Engineer: The target is a bacterial sulfurtransferase.

Target sequence: MEKNMSANFTEVVQNAQEGLEVLKANEAQAALNADPNTMILDVRDEGDLNLTGIIPGTVNVSMGTLYFKADHNMPAEFQDPNLGDKDRPIITTCTLGMVACIAAKTLKDYGFKNVKVLEGGNQAWKEAGLPLEEA

Starting binder: SREELDRWFEELKRRYRRIKERVERLPDDIEVEDFEYELERAYERLVENMRRAGDNERRARRVLRRYEEIVRFYEYMLRQLEEEEREERRRRRQ

Predicted structure:
Amino acid sequence: MEKNMSANFTEVVQNAQEGLEVLKANEAQAALNADPNTMILDVRDEGDLNLTGIIPGTVNVSMGTLYFKADHNMPAEFQDPNLGDKDRPIITTCTLGMVACIAAKTLKDYGFKNVKVLEGGNQAWKEAGLPLEEA
Amino acid sequence: SREELDRWFEELKRRYRRIKERVERLPDDIEVEDFEYELERAYERLVENMRRAGDNERRARRVLRRYEEIVRFYEYMLRQLEEEEREERRRRRQ
Repeated sequence: MEKNMSANFTEVVQNAQEGLEVLKANEAQAALNADPNTMILDVRDEGDLNLTGIIPGTVNVSMGTLYFKADHNMPAEFQDPNLGDKDRPIITTCTLGMVACIAAKTLKDYGFKNVKVLEGGNQAWKEAGLPLEEA
Repeated sequence: SREELDRWFEELKRRYRRIKERVERLPDDIEVEDFEYELERAYERLVENMRRAGDNERRARRVLRRYEEIVRFYEYMLRQLEEEEREERRRRRQ
């Protein structure tokens, strides 16, 4: 498939969303309650986490490190142990949910089997009145 | 302590600069453009995130820890590129 080198951010996000399951905030909370092994993966830079706070139990792996931390072909010292099981249910998030779609596509391309996206990100979670912690 | 964080920040900046210098010495036939672009982005983000952390030492330490991981990754990738170049040079001489 030829890629348009002039694609904009909205097109990149839309392309990443194809084939992804997207969850509203209350659906994401229900998924966490139904399967305690589910991981919230927040792909923001650490400096941005307190824009909304974090969902309790969040694993933070910035988008800029995800490329090698999720790659099982890398030496173990570069991998994140939380990303060691490609069958583990993952819900990706960020502030508004757009970068989280790109992260989810990256994980699926790496063979992760159960990757979903929090629609609207931590902002939607906050607006739904769901619990948040300070980072 | 704040002095420890400042020293760590200066050390990270030196390590990024050294990676850049070594990449620039690689032969022109090695494709490094994406590596150089991402390295420059990482350096800019380190500086900006440290500025945004301000006096918050806990957040500054988190930023430094993350960029330590990133710089180690770039150091590893650079070593792989340099080893591939040495192997190609040996093959050409045989």

Analyst: Every structure and binding outcome here comes from prediction, and nothing is measured.

Engineer: In the first round, should R59Y+R66L+L78V in the binder's third helix be considered a gain-of-binding variant?

Analyst: Yes, it is predicted to gain binding, so all three carry forward. Y59 rests against target G47, where arginine made no lasting contact. L66 gives up salt bridges to target D45 and E46 but still touches D45, while binder R62 and R65 now pair with E46. Binder position 78 has no stable contact either way. No single substitution can take the credit.

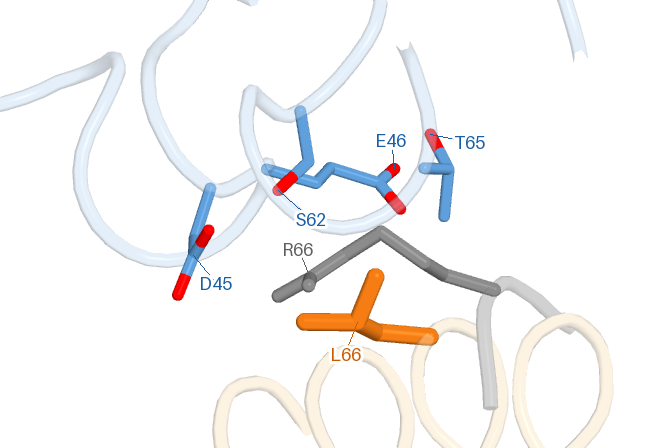
R66L beside target D45, E46, S62 and T65, with the old side chain gray, the new one orange and target residues blue. Each close-up shows one of several predicted models, with close polar atoms joined by dashes; the text goes by what most predictions agree on, which may be fewer bonds.

Engineer: Does E69Y+Y76V raise, lower or preserve binding?

Analyst: It lowers predicted binding sharply, leaving no reliable pose. Binder E69 formed a salt bridge with target K69, and Y76 lay against target M74, P75 and F78. Losing the charge, the ring or both could be responsible.

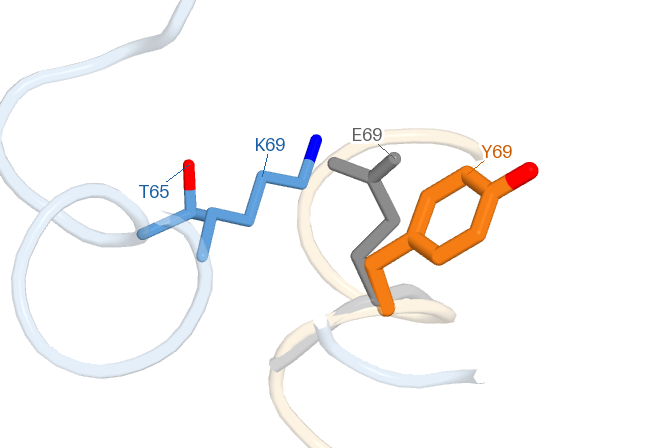
E69Y laid onto the earlier design's pose, near target T65 and K69.

Engineer: Would N49K, in the binder's second helix, be worth keeping?

Analyst: Yes, modelled binding improves, and it joins the best design so far. Asparagine had no consistent partner, whereas the longer, positive lysine forms a salt bridge with target D45. That probably helps by restoring a charge partner D45 lost with R66L.

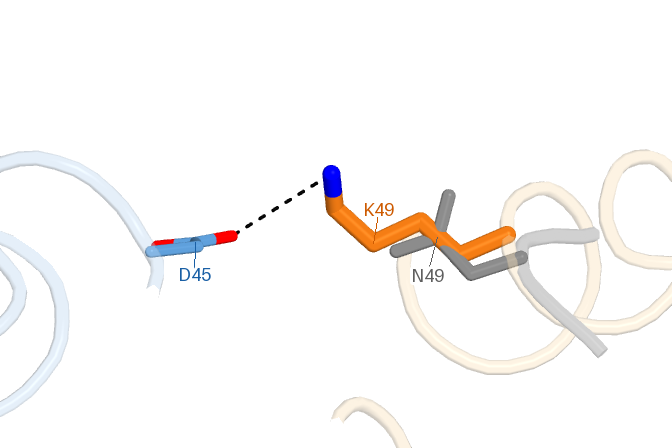
N49K near target D45.

Engineer: Is L66F expected to increase affinity?

Analyst: No, a large decrease is expected. Leucine sits against target D45 and S62, and with phenylalanine the binder cannot be placed with confidence. A rigid ring may fit that spot poorly.

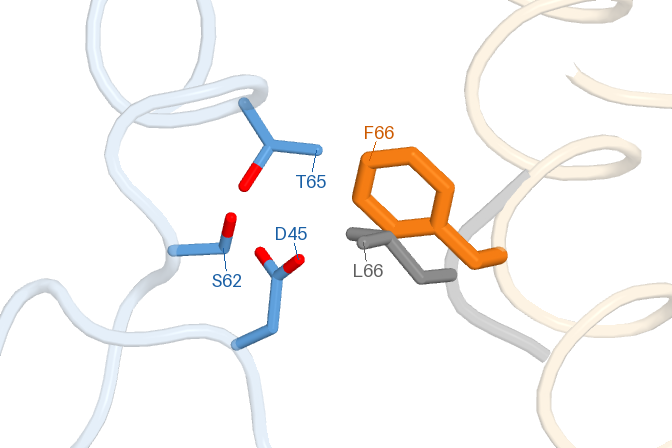
L66F near target D45, S62 and T65.

Engineer: Compared with the best design so far, does K49F+I70L improve binding?

Analyst: No, predicted binding declines steeply, and the pose becomes uncertain. Phenylalanine cannot form the salt bridge to target D45, and leucine changes the branching of the side chain that touched target T65. Their effects cannot be separated.

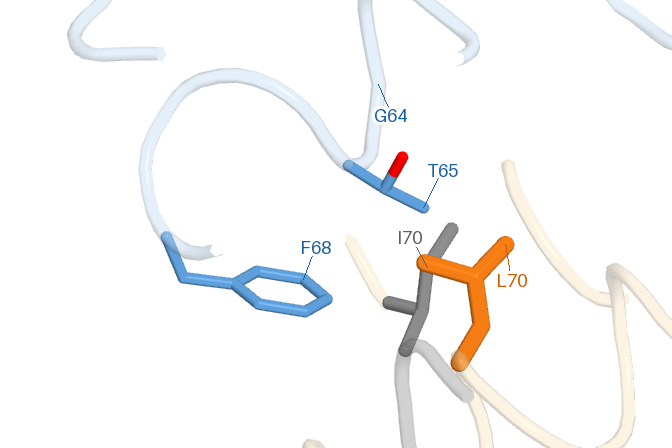
I70L near target G64, T65 and F68.

Engineer: Does L66N count as a gain-of-binding variant?

Analyst: No, it loses a great deal of predicted binding. Asparagine hydrogen-bonds to target S62, but leucine's packing against D45 and S62 goes, and binder F73 loses touch with target F78. The polar bond apparently cannot replace a snug nonpolar fit.

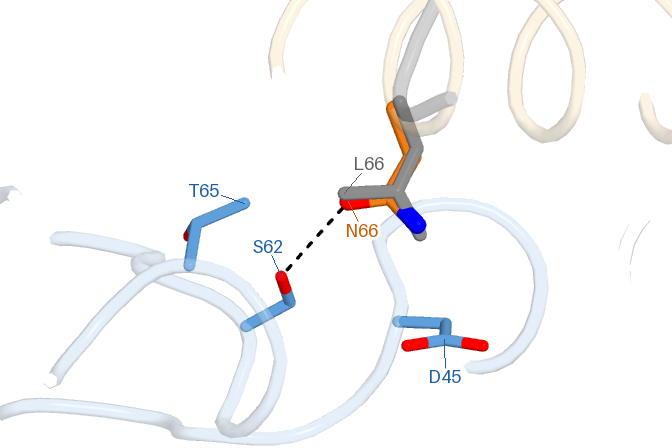
L66N near target D45, S62 and T65.

Engineer: Does Y76A raise binding, lower it or preserve it?

Analyst: It lowers it in the prediction. Alanine still touches target F78 but cannot reach M74 and P75. Tyrosine's broad ring probably helps by covering that hydrophobic patch.

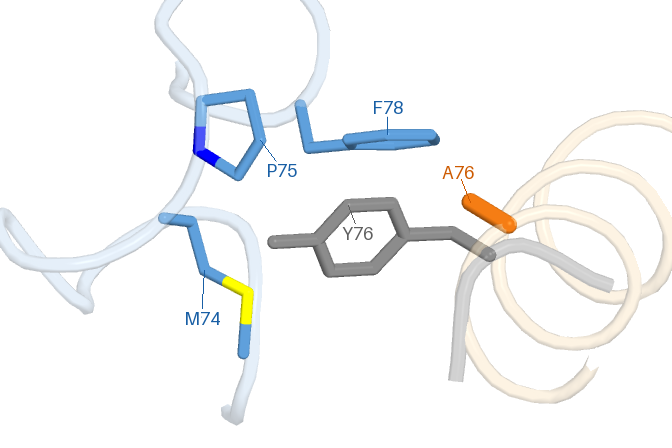
Y76A near target M74, P75 and F78.

Engineer: If R62S+L66Y+R72F were adopted, would it be worth keeping?

Analyst: No, computed binding falls heavily. Serine still touches target E46 but loses the salt bridge and the G47 contact. Y66 lies against target S62, G64 and T65 instead of D45 and S62. F72 meets target E77 and F78, where arginine only grazed F78. Meanwhile, binder I70 loses target T65 and binder F73 loses F78, so the new contacts may come at the expense of the existing fit.

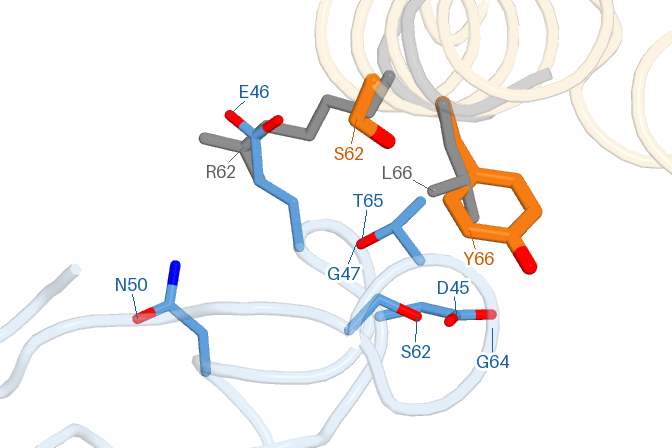
L66Y and R62S near target D45, E46, G47, S62, G64 and T65.

Engineer: Is Y76I expected to increase affinity?

Analyst: No, a large decrease is expected, with no dependable pose. Being hydrophobic seems insufficient for the patch at target M74, P75 and F78. The contacts do not explain why isoleucine fares worse than alanine.

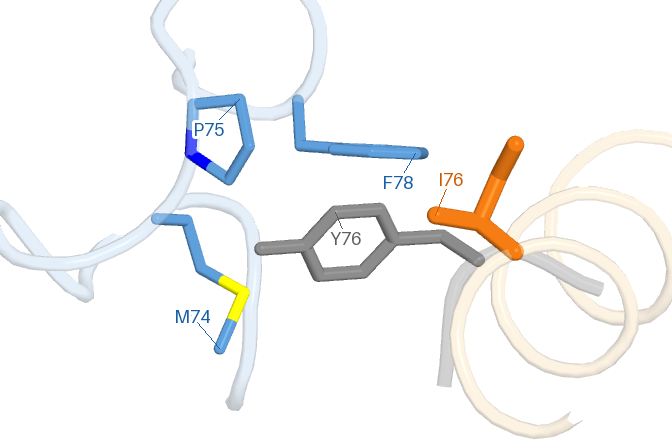
Y76I near target M74, P75 and F78.

Engineer: Does K49H+R62H+I70S improve on the best design so far?

Analyst: No, predicted binding declines drastically, and the binder's placement is unclear. Histidine is short and mostly neutral, so it is probably a poor stand-in for the side chains pairing with target D45 and E46. Serine also offers less surface to target T65. Any of these could contribute.

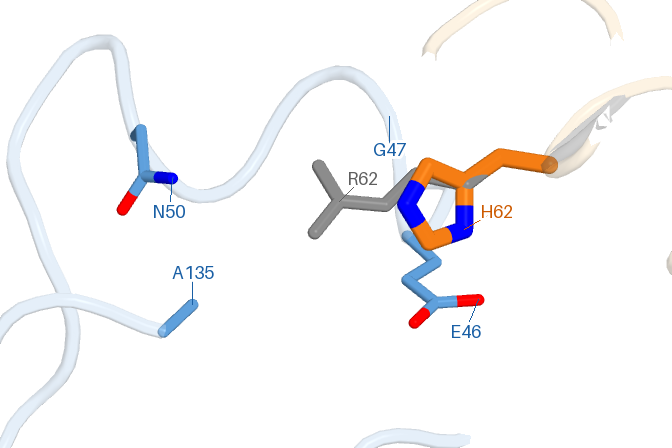
R62H laid onto the earlier design's pose, near target E46, G47, N50 and A135.

Engineer: Should K49R be considered a gain-of-binding variant?

Analyst: No, it is about neutral in the prediction, so lysine stays. Arginine makes the same salt bridge with target D45, suggesting that either long, positive side chain serves.

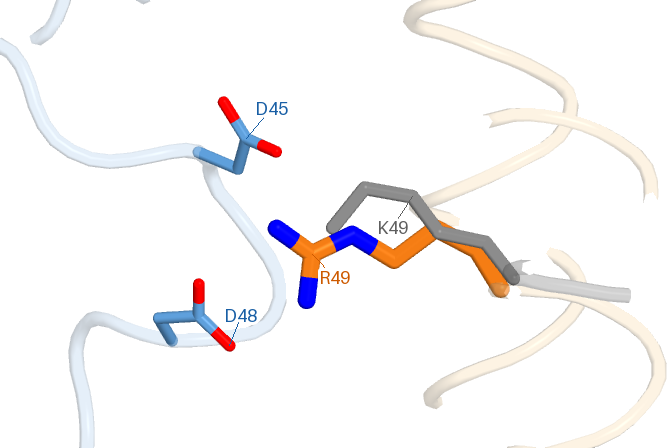
K49R near target D45 and D48.

Engineer: Is binding raised, lowered or preserved by K49E+E69F?

Analyst: It is greatly lowered in the model, with no convincing pose. Glutamate would put a negative charge near target D45, and phenylalanine cannot form a salt bridge with target K69. Either change could explain the loss.

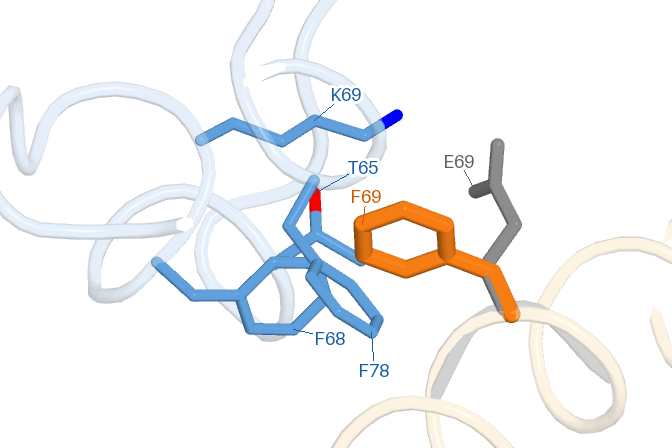
E69F laid onto the earlier design's pose, near target T65, F68, K69 and F78.

Engineer: Would R72D+Y76H be worth adopting?

Analyst: No, predicted binding declines. Binder position 72 only brushes target F78 before and after, while histidine keeps F78 but loses M74 and P75. The resemblance to Y76A points toward the smaller ring, although the charge reversal could also matter.

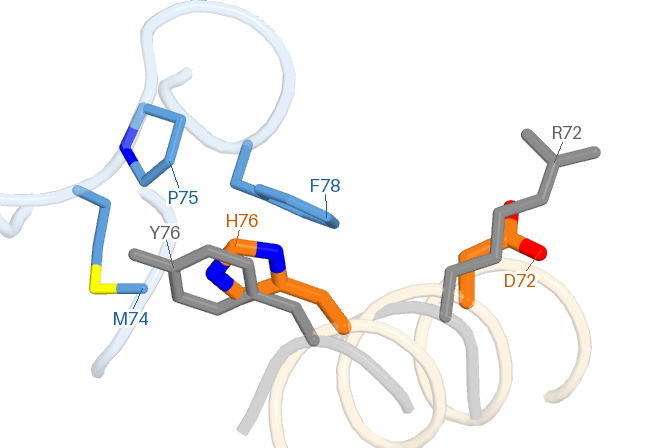
Y76H and R72D near target M74, P75 and F78.

Engineer: Should we expect higher affinity from K49L+Y76F?

Analyst: No, much lower affinity is expected, and the pose is unresolved. Leucine removes the charge facing target D45. Phenylalanine keeps a ring for target M74, P75 and F78 but lacks the hydroxyl. Since both change together, this does not show that the hydroxyl is needed.

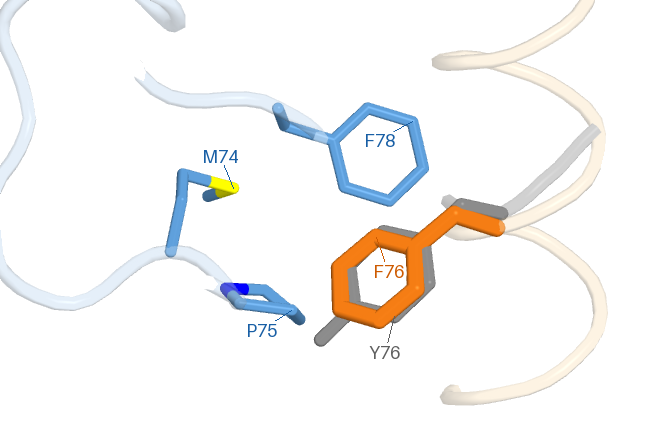
Y76F near target M74, P75 and F78.

Engineer: Against the best design so far, does K49P+R62V+L66Q improve binding?

Analyst: No, modelled binding drops a long way. Proline loses the salt bridge to target D45 and may disturb the binder's second helix. Valine touches target E46 and G47 but has no charge to offer. Glutamine trades leucine's packing for a hydrogen bond to target S62, as asparagine did. The blame cannot be divided.

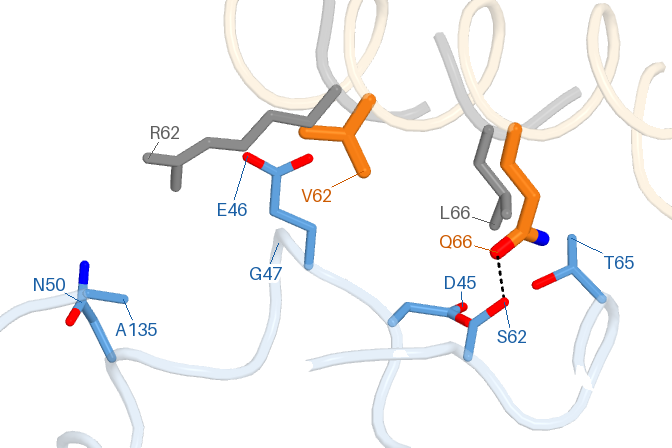
R62V and L66Q near target D45, E46, G47, S62 and T65.

Engineer: Is R18E+I70K a gain-of-binding variant?

Analyst: Yes, it gains predicted binding, and both are kept. K70 retains isoleucine's contact with target T65 and adds G64, perhaps because its long, flexible chain can lie along that loop. Position 18, in the binder's first helix, has no persistent target contact before or after. Lysine is the more visible explanation, but an indirect effect of R18E remains possible.

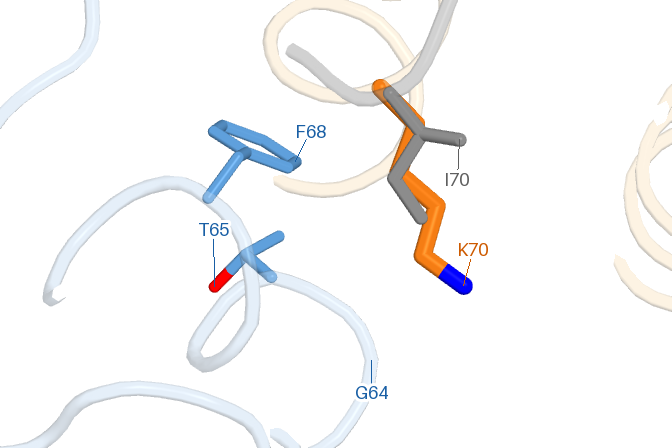
I70K near target G64, T65 and F68.

Engineer: Which design is best overall?

Analyst: The one carrying R18E+N49K+R59Y+R66L+I70K+L78V. It is predicted to bind far better than the starting design, and its interface is modelled with confidence.

Final binder: SREELDRWFEELKRRYREIKERVERLPDDIEVEDFEYELERAYERLVEKMRRAGDNERYARRVLRLYEEKVRFYEYMVRQLEEEEREERRRRRQ

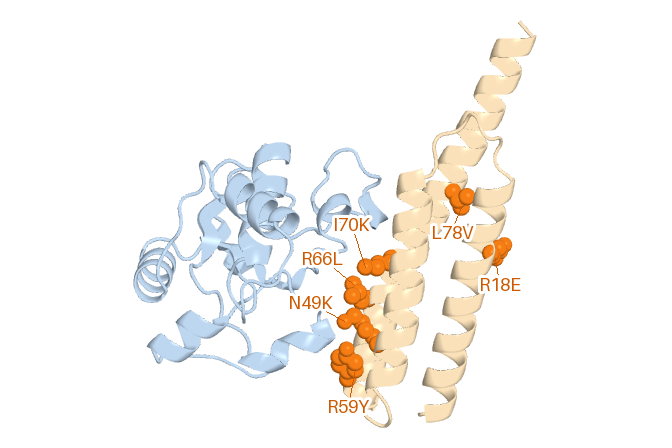
The whole final complex, with the target pale blue, the binder pale orange and side chains that differ from the start as orange spheres.

Engineer: What does this target want from a binder?

Analyst: The predictions favor complementary charges alongside close packing, mostly from the binder's third helix. Target D45 favors lysine or arginine at binder position 49, in the second helix. Binder R62 and R65 pair with target E46, with R62 also hydrogen-bonding to the backbone of target A135, and binder E69 pairs with target K69. Variants removing the native charge at binder 62 or 69, or K49's charge, all fare poorly, though always alongside other substitutions.

For packing, the predictions favor leucine at binder 66 against target D45 and S62, and tyrosine at binder 76 over target M74, P75 and F78. Binder F73, never varied, supplies a ring against target Y67, F68, M74 and F78. Binder Y59 on target G47 and K70 along target G64 and T65 belong to improved designs, but neither is tested alone.

The predictions argue against rings or polar amides at binder 66, small or branched aliphatic side chains at 76, and trading established salt bridges or packing for a new contact.